Reshaping a minibinder against the Tir chaperone CesT

A tryptophan, flanked by a phenylalanine and a proline, sits in a loop of the Tir chaperone protein (CesT) from Burkholderiales. It belongs to a site made of strands, loops and stretches of helix, which a 68-residue minibinder is designed to cover. All structures and binding effects described here are computed, not measured.

Target sequence, possibly one domain of the protein: MSREVAEGLTQFFQSLLDEEGINRGQVQWDEQAQTSDLIFKFDGRNYILIADADDVDFVRLLFPNFWPIENDAELAGALQAISFVNSHCKGVKVHATPDNTNMAATIEFLLTAGQPQMSSALFLRYLRMLNNGAEEFARVMRAMAAPQQG

Starting binder: LRRYIRRVLGEYTKDEAEILLDLYITRNFKDPEAMRRAKKYARRFLDDYFGDDDDDGRRRRRRRLRRR

In silico complex, binder last:
């Protein structure tokens, strides 16, 4: 019942990808998490859309592993870049993985699971917002690494 | 973890499998050190199954988002 609703959501988002001529990706059911997870590629990047059967109106859209964190100095810089990006970029949050080995970007939103409505154009805008957050993170990291004016 | 790795490796590309394994580990392991160990364990199966040089994969992802 809840699983069927979550799988219906991932199928709905697959149809939005179809409308845009994008490969519809693949769906897996995660029994432990009670999620239907859609993995797909857009513009050379892998994304995950997560529909939670225990909270079917709440959807998570994830751009994972976009910046490997290789040492404590890089982590310290990443934390500052996170603060800047999340206070300046619309709708996206960038964050370290729980083990601090990589960066991810996430957008979360609500919709009515039984009758999901979203245009494919709005879905693509969400994907571009995720990428924008990651790109802005990279720009801030580069700025912090750049030599002073001299 | 091993049973999930084998299922994912059989159904997905290397890039997709890596992402799905990381997600599974994040969901099922409680602390950062356990997550790091589990990711290292999964990486061995990924490399064995696909035969790719994992150093090259990591360097490509870093270059994609670093200064150019």
């Amino acid at each position: 019942m809840s699983r069927e609703v979550a799988e219906g959501l991932t199928q709905f988002f697959q149809s939005l990808l179809d409308e845009e001529g994008i490969n519809r990706g693949q769906v897996q059911w995660d029994e432990q998490a009670q999620t239907s997870d859609l993995i797909f590629k857009f513009d050379g990047r892998n994304y995950i859309l997560i529909a939670d059967a225990d909270d079917v109106d709440f959807v998570r859209l994830l751009f994972p592993n976009f910046w490997p964190i290789e040492n404590d100095a890089e982590l310290a810089g990443a934390l500052q870049a996170i603060s800047f990006v999340n206070s300046h970029c619309k709708g996206v949050k960038v964050h370290a993985t729980p083990d601090n080995t990589n960066m991810a970007a996430t957008i979360e939103f609500l919709l009515t699971a039984g009758q999901p409505q979203m245009s494919s154009a709005l879905f693509l805008r969400y994907l571009r917002m995720l990428n924008n957050g990651a790109e802005e993170f990279a720009r801030v990291m580069r700025a912090m690494a750049a030599p002073q004016q001299g | 973890l091993r049973r999930y790795i084998r299922r994912v490796l059989g159904e997905y590309t290397k890039d997709e499998a890596e992402i799905l394994l990381d997600l599974y580990i994040t969901r099922n392991f409680k602390d950062p050190e356990a997550m790091r160990r589990a990711k290292k364990y999964a990486r061995r199966f990924l490399d064995d199954y696909f035969g790719d040089d994992d150093d090259d994969g990591r360097r490509r992802r870093r270059r994609r988002l670093r200064r150019r």

The binder has three helices and an arginine-rich tail. Helix 2 lies across the target's strands, helix 3 meets the loop around target Asp99, and the tail reaches target Trp67. Each round makes substitutions in the parent sequence, meaning the best binder so far, and is judged against it.

Round 1. Thr26Glu+Arg67Asp is predicted to improve binding. In helix 2, Thr26 rests against target Pro98, and the longer glutamate reaches Thr97 too, although its charge lies near that of target Asp99. In the tail, Arg67 only grazes target Arg142, and the aspartate has no lasting partner. Broader packing or less positive charge near Arg142 could explain the gain. Both substitutions enter the parent sequence.

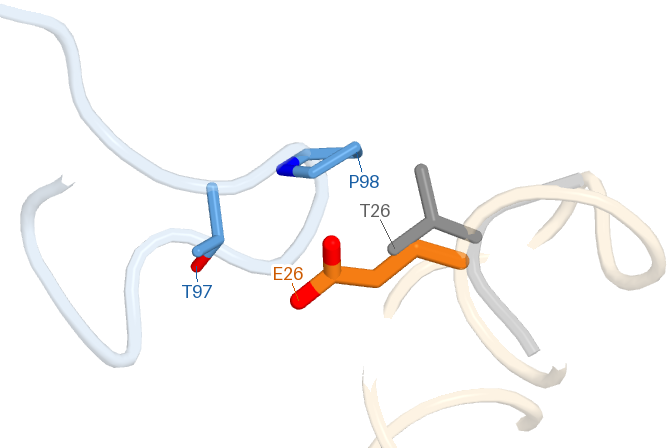
Thr26Glu beside target Thr97 and Pro98, with the old side chain in gray, the new one in orange and target residues in blue. Only one of the repeated predictions is pictured each time, with dashes for its possible hydrogen bonds; the text follows the consensus of the predictions, so the two can differ.

Round 2. Tyr12Phe+Arg63Ser is predicted to be neutral. In the loop before helix 2, phenylalanine keeps the tyrosine's packing against target Gln26, Gln28 and Ile39 but gives up the hydrogen bond to Gln28. Serine in the tail lets go of target Pro68. New links, from binder Asn28 to target Gln32 and from binder Arg68 to target Glu135, may offset these losses. The parent sequence stays.

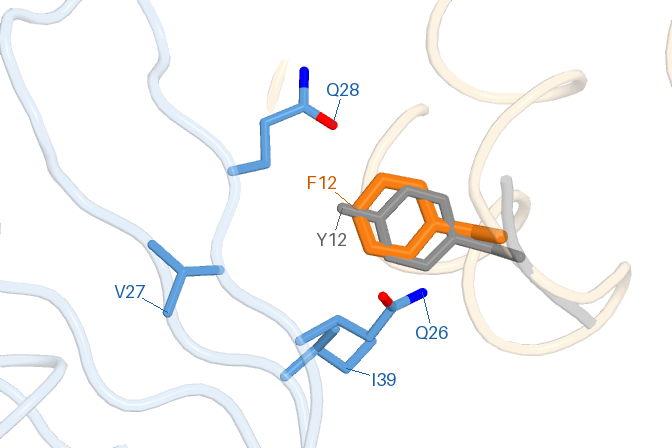
Tyr12Phe with target Gln26, Gln28 and Ile39.

Round 3. Ile19Val+Arg61Tyr+Arg63Gly outperforms the parent sequence in silico. In helix 2, Ile19 touches target Ile39, Asn46, Ile48 and Pro64, whereas the smaller valine sits against Pro64 and Asn65. Tyr61 replaces an unengaged tail arginine, lies against target Gly44, Arg45 and Asn46, and hydrogen-bonds to the Asn46 backbone. Gly63 leaves target Pro68 and only skims the surface. Binder Asp15 also gains a salt bridge to target Lys41 and hydrogen bonds to Asn46. A newly anchored tail is a plausible cause, though no substitution is isolated. All three are carried forward.

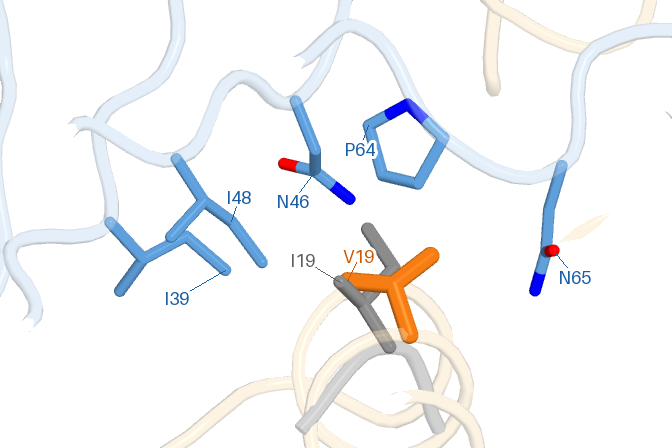
Ile19Val among target Ile39, Asn46, Ile48, Pro64 and Asn65.

Round 4. With Met35Tyr+Tyr61Glu, the binder is far less likely to bind, by the model. Tyrosine in helix 3 covers target Pro98 and Asp99, as methionine does. Glutamate in the tail, however, loses the ring's packing and its hydrogen bond to the target's Asn46 backbone. That loss is the more visible suspect, though extra bulk at position 35 may contribute. Neither change is kept.

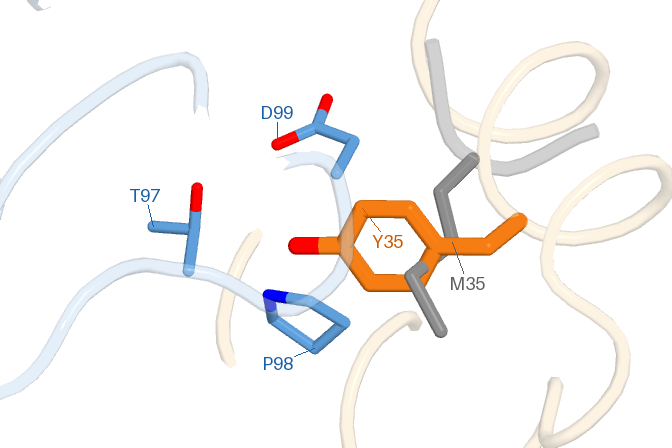
Met35Tyr next to target Thr97, Pro98 and Asp99.

Round 5. Met35Ile+Arg68Ala leaves predicted binding about the same. The shorter, branched isoleucine still touches target Asp99 but no longer Pro98. At the tail's end, alanine gives up a salt bridge to target Glu135, escapes the like charges of target Arg45 and Arg142, and retains the backbone hydrogen bond to Arg142. Attraction and repulsion may roughly cancel here. The parent sequence is unchanged.

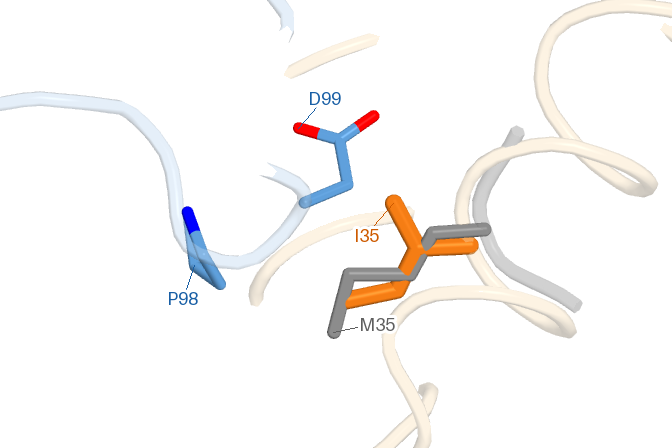
Met35Ile next to target Pro98 and Asp99.

Round 6. Asp15Gln+Glu26Leu+Arg66Phe is predicted to be strongly deleterious. The variant has no reliable placement, so only the old contacts offer clues. Binder Asp15 pairs with target Lys41, and Glu26 packs against target Thr97 and Pro98. Binder Arg66 lies along target Trp67, hydrogen-bonds to the Pro68 backbone and forms salt bridges with Glu70 and Glu74. Neutral replacements cannot form these ion pairs, which probably matters. The variant is dropped.

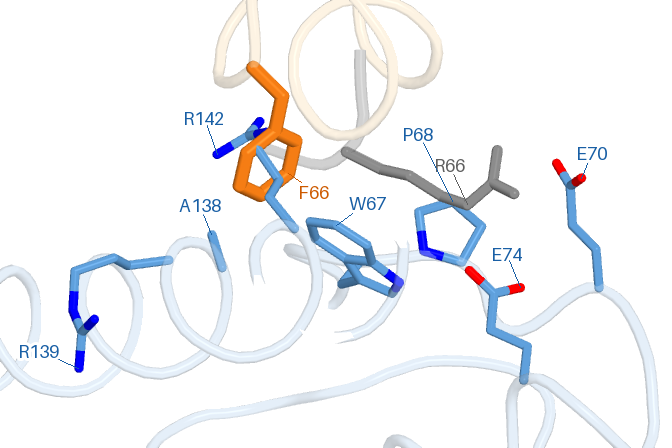
Arg66Phe, overlaid on the parent sequence's pose, near target Trp67, Pro68, Glu70 and Glu74.

Round 7. Arg7Met+Glu18His performs on a par with the parent sequence in silico. Position 7 in helix 1 only brushes target Gln28, and position 18 in helix 2 only brushes target Asn65, before and after. Such fringe positions seem to tolerate altered charge, and minor contact changes elsewhere have no clear net effect. Neither substitution is adopted.

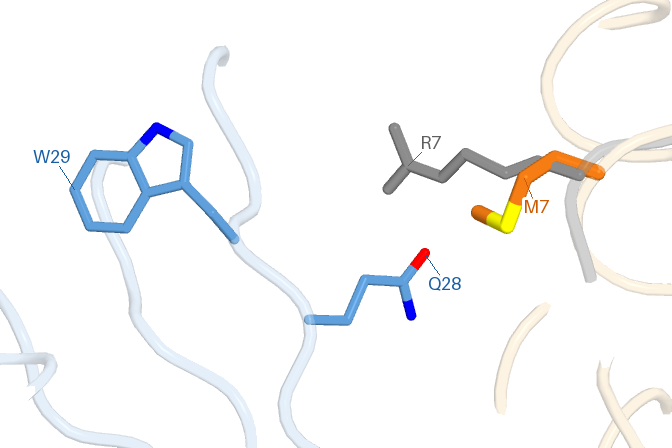
Arg7Met near target Gln28 and Trp29.

Round 8. Glu16Tyr+Asp22Glu is predicted to impair binding. In helix 2, Glu16 packs against target Ile39 and Lys41 and forms a salt bridge with the lysine. Tyrosine spreads further, reaching target Arg24, Phe40 and Asn46 and hydrogen-bonding to Asn23 and the Lys41 backbone, but it carries no charge. Glu22 preserves the aspartate's hydrogen bond to target Asn65. The wider footprint apparently fails to repay the lost ion pair and the packing lost by binder Tyr12 and Val19. The parent sequence stands.

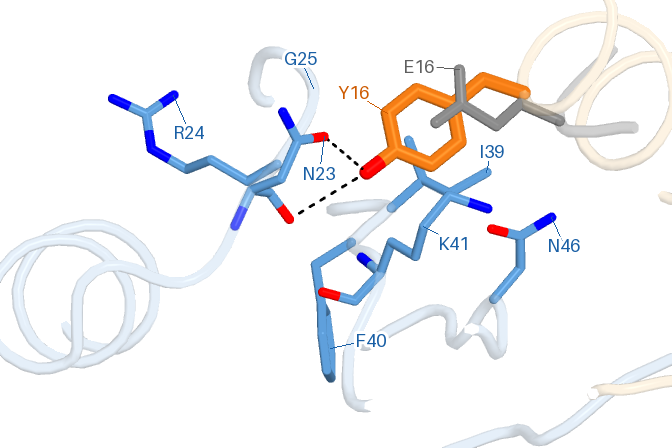
Glu16Tyr with target Asn23, Arg24, Ile39, Lys41 and Asn46.

Round 9. Glu16Tyr+Arg66Ile underperforms in silico. Tyr16 repeats its contacts from round 8, again without the salt bridge. In the tail, isoleucine abandons target Trp67, Pro68, Glu70 and Glu74 for Phe66, Ala134 and Glu135. Both substitutions trade charge pairing for packing, which seems a poor exchange, although their shares cannot be separated. Both are discarded.

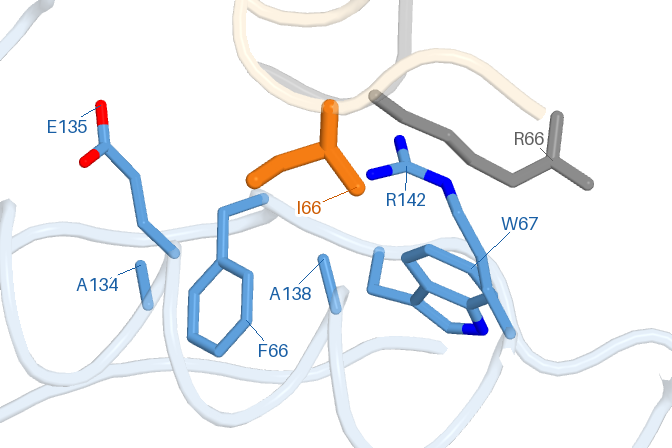
Arg66Ile, with the old binder overlaid on the new pose, near target Phe66, Trp67, Ala134 and Glu135.

Round 10. Val19Thr+Arg36Lys+Tyr61Arg makes the design less likely to bind, by the model. Thr19 moves from target Pro64 and Asn65 to Ile39 and Ile48, and hydrogen-bonds to Asn46. In helix 3, lysine keeps Arg36's packing against target Asp99 and Thr101 but loses its hydrogen bond to the Asp99 backbone. Arg61, like the glutamate of round 4, finds no stable partner, which again hints that the tyrosine is useful. Nothing is carried forward.

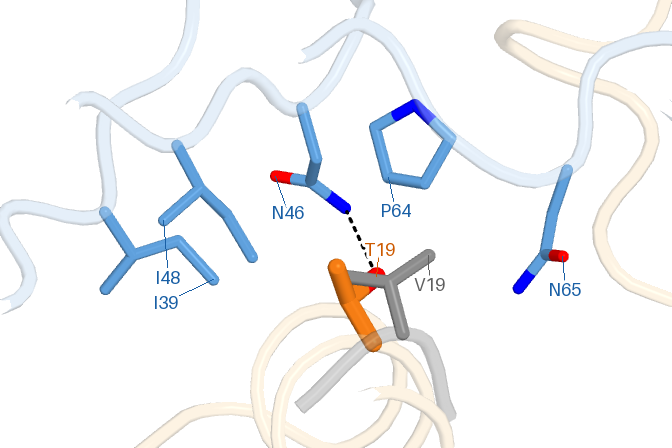
Val19Thr among target Ile39, Asn46, Ile48, Pro64 and Asn65.

Round 11. Tyr61Phe+Leu65Ile is predicted to be deleterious. Phenylalanine lacks only the tyrosine's hydroxyl, yet it disengages altogether, suggesting that the hydrogen bond to target Asn46 holds the ring in place. Further along the tail, Leu65 nestles against target Phe66, Ala134, Glu135 and Ala138. Isoleucine gains Phe63 but loses Ala138 and the backbone pairing with Phe66. Binder Arg62 also slips from target Gly44 and Arg45, so the tail seems to loosen. The parent sequence is retained.

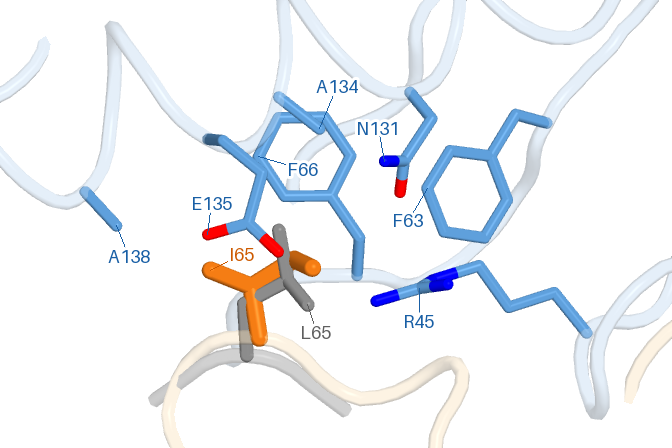
Leu65Ile beside target Phe63, Phe66, Ala134, Glu135 and Ala138.

Round 12. The model rates Glu18Met+Leu65Pro as less likely to bind. Methionine loses only a glancing contact with target Asn65. Proline loses all of the leucine's packing and backbone hydrogen bonds, and the binder shifts on the target. With no amide hydrogen and a restricted backbone, proline probably cannot pair with target Phe66 as leucine does. The pair is set aside.

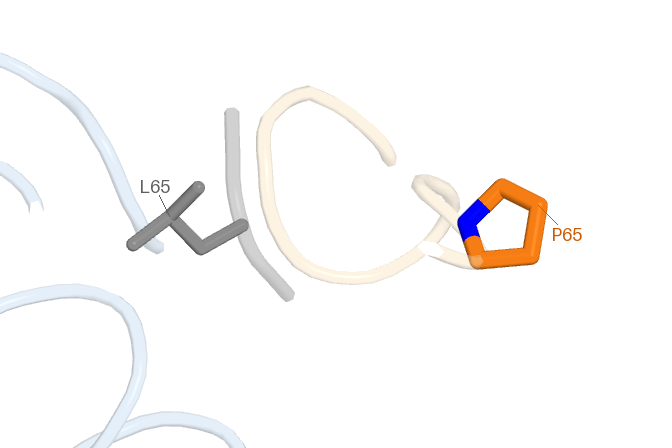
Leu65Pro, with the old binder overlaid on the new pose and no target residue close enough to draw.

Round 13. Asp15Asn+Arg66Pro is predicted to impair binding severely. Asparagine matches aspartate in size but is uncharged, and it loses target Lys41 while hardly reaching Asn46. Proline keeps none of the arginine's contacts around target Trp67, Glu70 and Glu74. The binder moves, and its Glu16 loses the salt bridge to Lys41 as well. Releasing both helix 2 and the tail may explain the size of the drop. The variant goes no further.

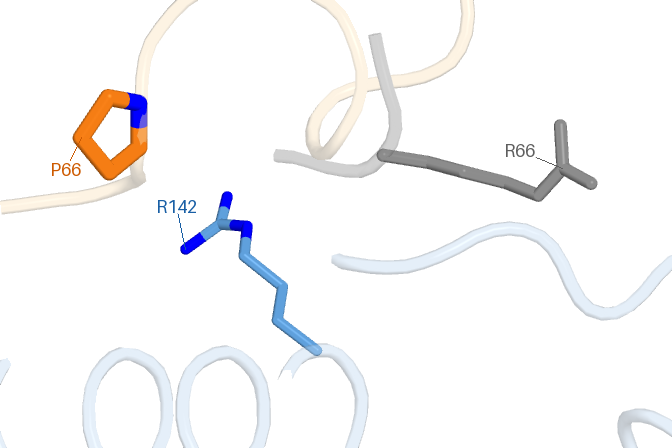
Arg66Pro, with the old binder overlaid on the new pose, near target Arg142.

Round 14. Gly10Pro+Glu11Lys is predicted to be beneficial. Both lie at the end of helix 1, where neither glycine nor proline holds on to the target. Lys11 keeps the glutamate's hydrogen bond to target Gln28, adds one to the Val27 backbone, and bonds through its own backbone to Gln26. Binder Tyr4 and Val8 now pack against target Gln28, and Tyr12 against Gln26, although Asp15 loses its backbone bond to target Asn46. Proline may stiffen the helix end while lysine fastens it to the strand. Both join the parent sequence.

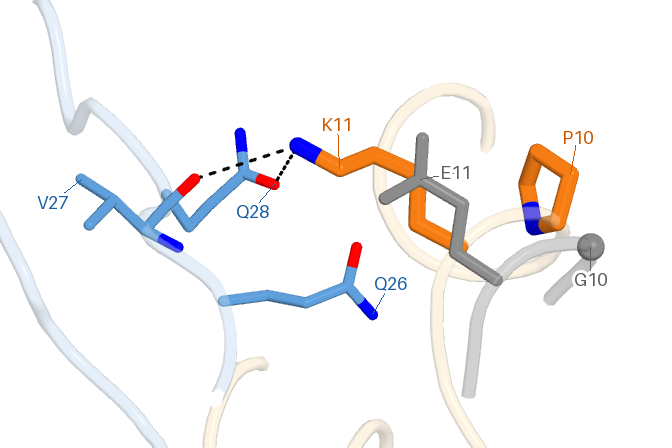
Gly10Pro+Glu11Lys beside target Gln26, Val27 and Gln28.

Round 15. Glu16Ala+Leu65Phe underperforms the parent sequence in silico. Alanine is too short to lie against target Ile39 and Lys41 and cannot form the salt bridge. Phenylalanine extends the leucine's packing to target Arg45 and Phe63 but loses the backbone pairing with Phe66. Helix 1 also sheds some of its recent contacts. As in round 8, added aromatic contact does not appear to make up for lost polar bonds. Neither is retained.

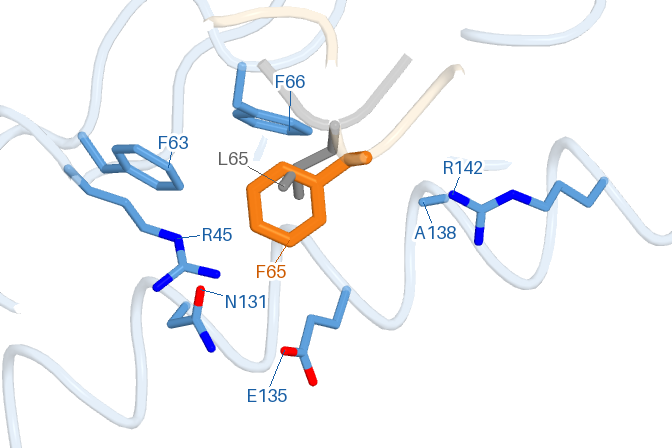
Leu65Phe among target Arg45, Phe63, Phe66, Glu135 and Ala138.

Round 16. Arg36Leu+Lys39Pro is far less likely to bind, by the model, and yields no trustworthy complex. In the parent sequence, Arg36 hydrogen-bonds to the target's Asp99 backbone, while Lys39 pairs with the Asp99 side chain and bonds to Thr101. Neither new side chain can do this, and proline may also distort helix 3. The parent sequence remains.

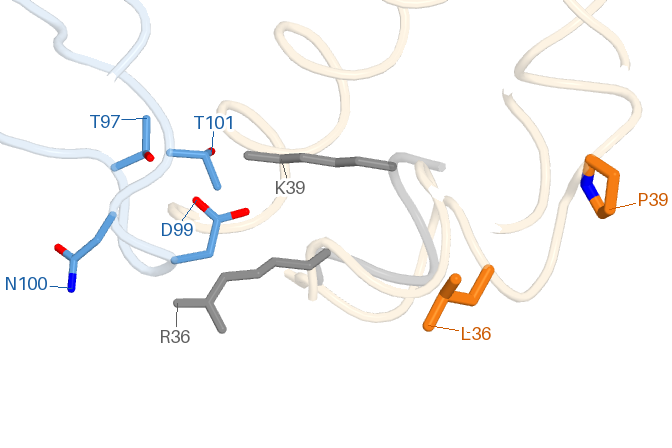
Arg36Leu+Lys39Pro, overlaid on the parent sequence's pose, near target Asp99 and Thr101.

Round 17. Asp15Asn+Arg27Leu is predicted to be highly deleterious. Arg27, near the end of helix 2, bridges target Asp30 and Asp37, touches Ala33 and hydrogen-bonds to Thr35. Leucine offers this acidic patch neither charge nor a side-chain donor, and Asn15 again removes a charge facing target Lys41. The model cannot place the variant with confidence, so blaming the lost salt bridges is an inference. It is rejected.

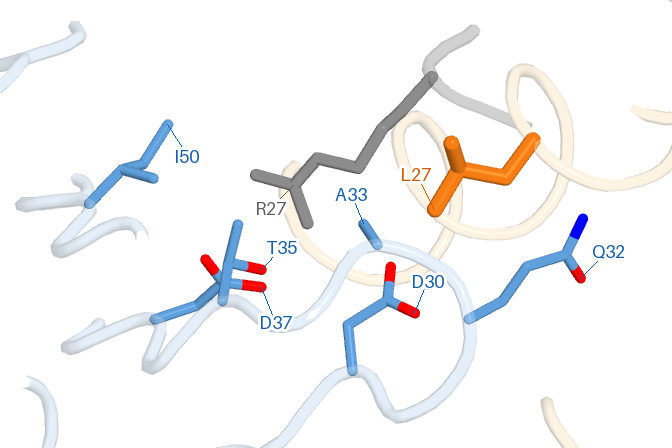
Arg27Leu, overlaid on the parent sequence's pose, near target Asp30, Thr35 and Asp37.

Round 18. Leu23Asp+Arg62Lys underperforms by a wide margin in silico, with no dependable pose. Leu23 in helix 2 rests on target Ile48 and Ile50, a nonpolar patch where burying a carboxylate should be costly. Arg62 forms a salt bridge with target Asp43 and hydrogen bonds along Asp43, Gly44 and Arg45. Lysine preserves that charge, so the aspartate is the likelier cause, though it is not tested alone. Both are left behind.

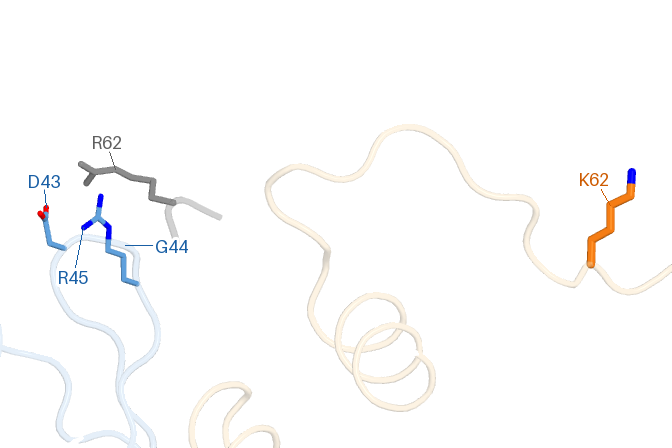
Arg62Lys, overlaid on the parent sequence's pose, beside target Asp43, Gly44 and Arg45.

Round 19. Glu26Tyr+Leu65Ile is predicted to impair binding greatly, and its position on the target is uncertain. Tyrosine removes the like charge near target Asp99 but may be too bulky beside Thr97 and Pro98. Isoleucine may disturb the backbone pairing with target Phe66, as seen in round 11. Without reliable new contacts, the size of the drop is unexplained. The parent sequence is kept.

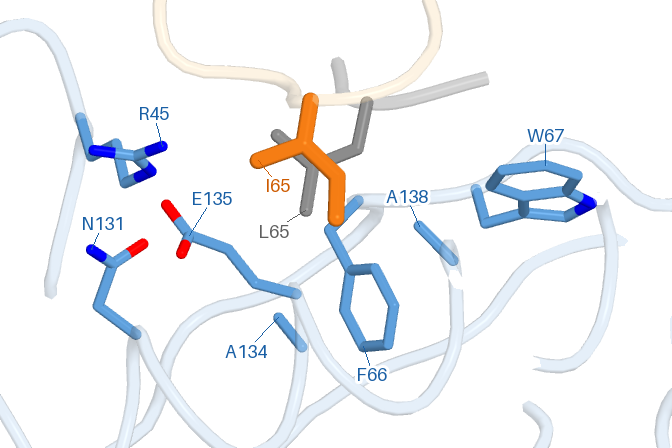
Leu65Ile near target Phe66, Ala134, Glu135 and Ala138.

The best design is that of round 14, carrying Gly10Pro+Glu11Lys+Ile19Val+Thr26Glu+Arg61Tyr+Arg63Gly+Arg67Asp. It is predicted to bind far better than the starting binder, and its interface is modelled with confidence.

Final binder: LRRYIRRVLPKYTKDEAEVLLDLYIERNFKDPEAMRRAKKYARRFLDDYFGDDDDDGRRRYRGRLRDR

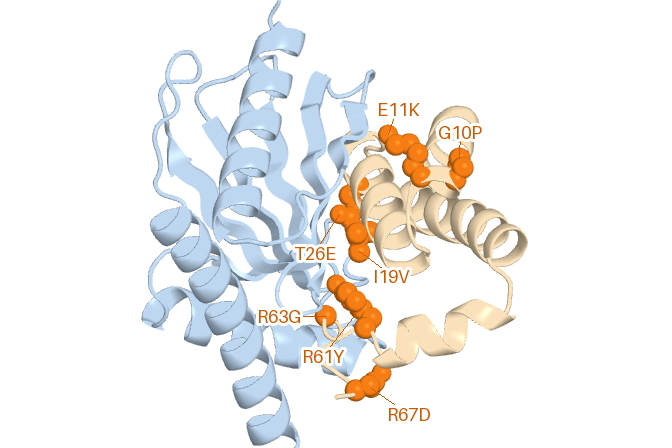
The final complex, with the target in pale blue, the binder in pale orange and side chains that differ from the start as orange spheres.

Although substitutions were always tested in groups, the predictions favor a consistent pattern of matched charges around small nonpolar patches. Binder positions 15 and 16 suit acids facing target Lys41. Arg27 serves target Asp30 and Asp37, Arg36 and Lys39 the Asp99 loop, Arg62 target Asp43, and Arg66 target Glu70 and Glu74 beside Trp67. Leucine suits position 23, over target Ile48 and Ile50, and position 65, against target Phe66. Position 61 favors a tyrosine that can bond to the target's Asn46 backbone. The best design also places Pro10 and Lys11 by the target's Gln26 to Gln28 strand, Val19 by Pro64, and Glu26 by Pro98, while positions 7, 18 and 68 appear tolerant. The predictions argue against trading salt bridges for bulk, putting charge on the isoleucine patch, and placing proline where the tail or helix 3 grips the target.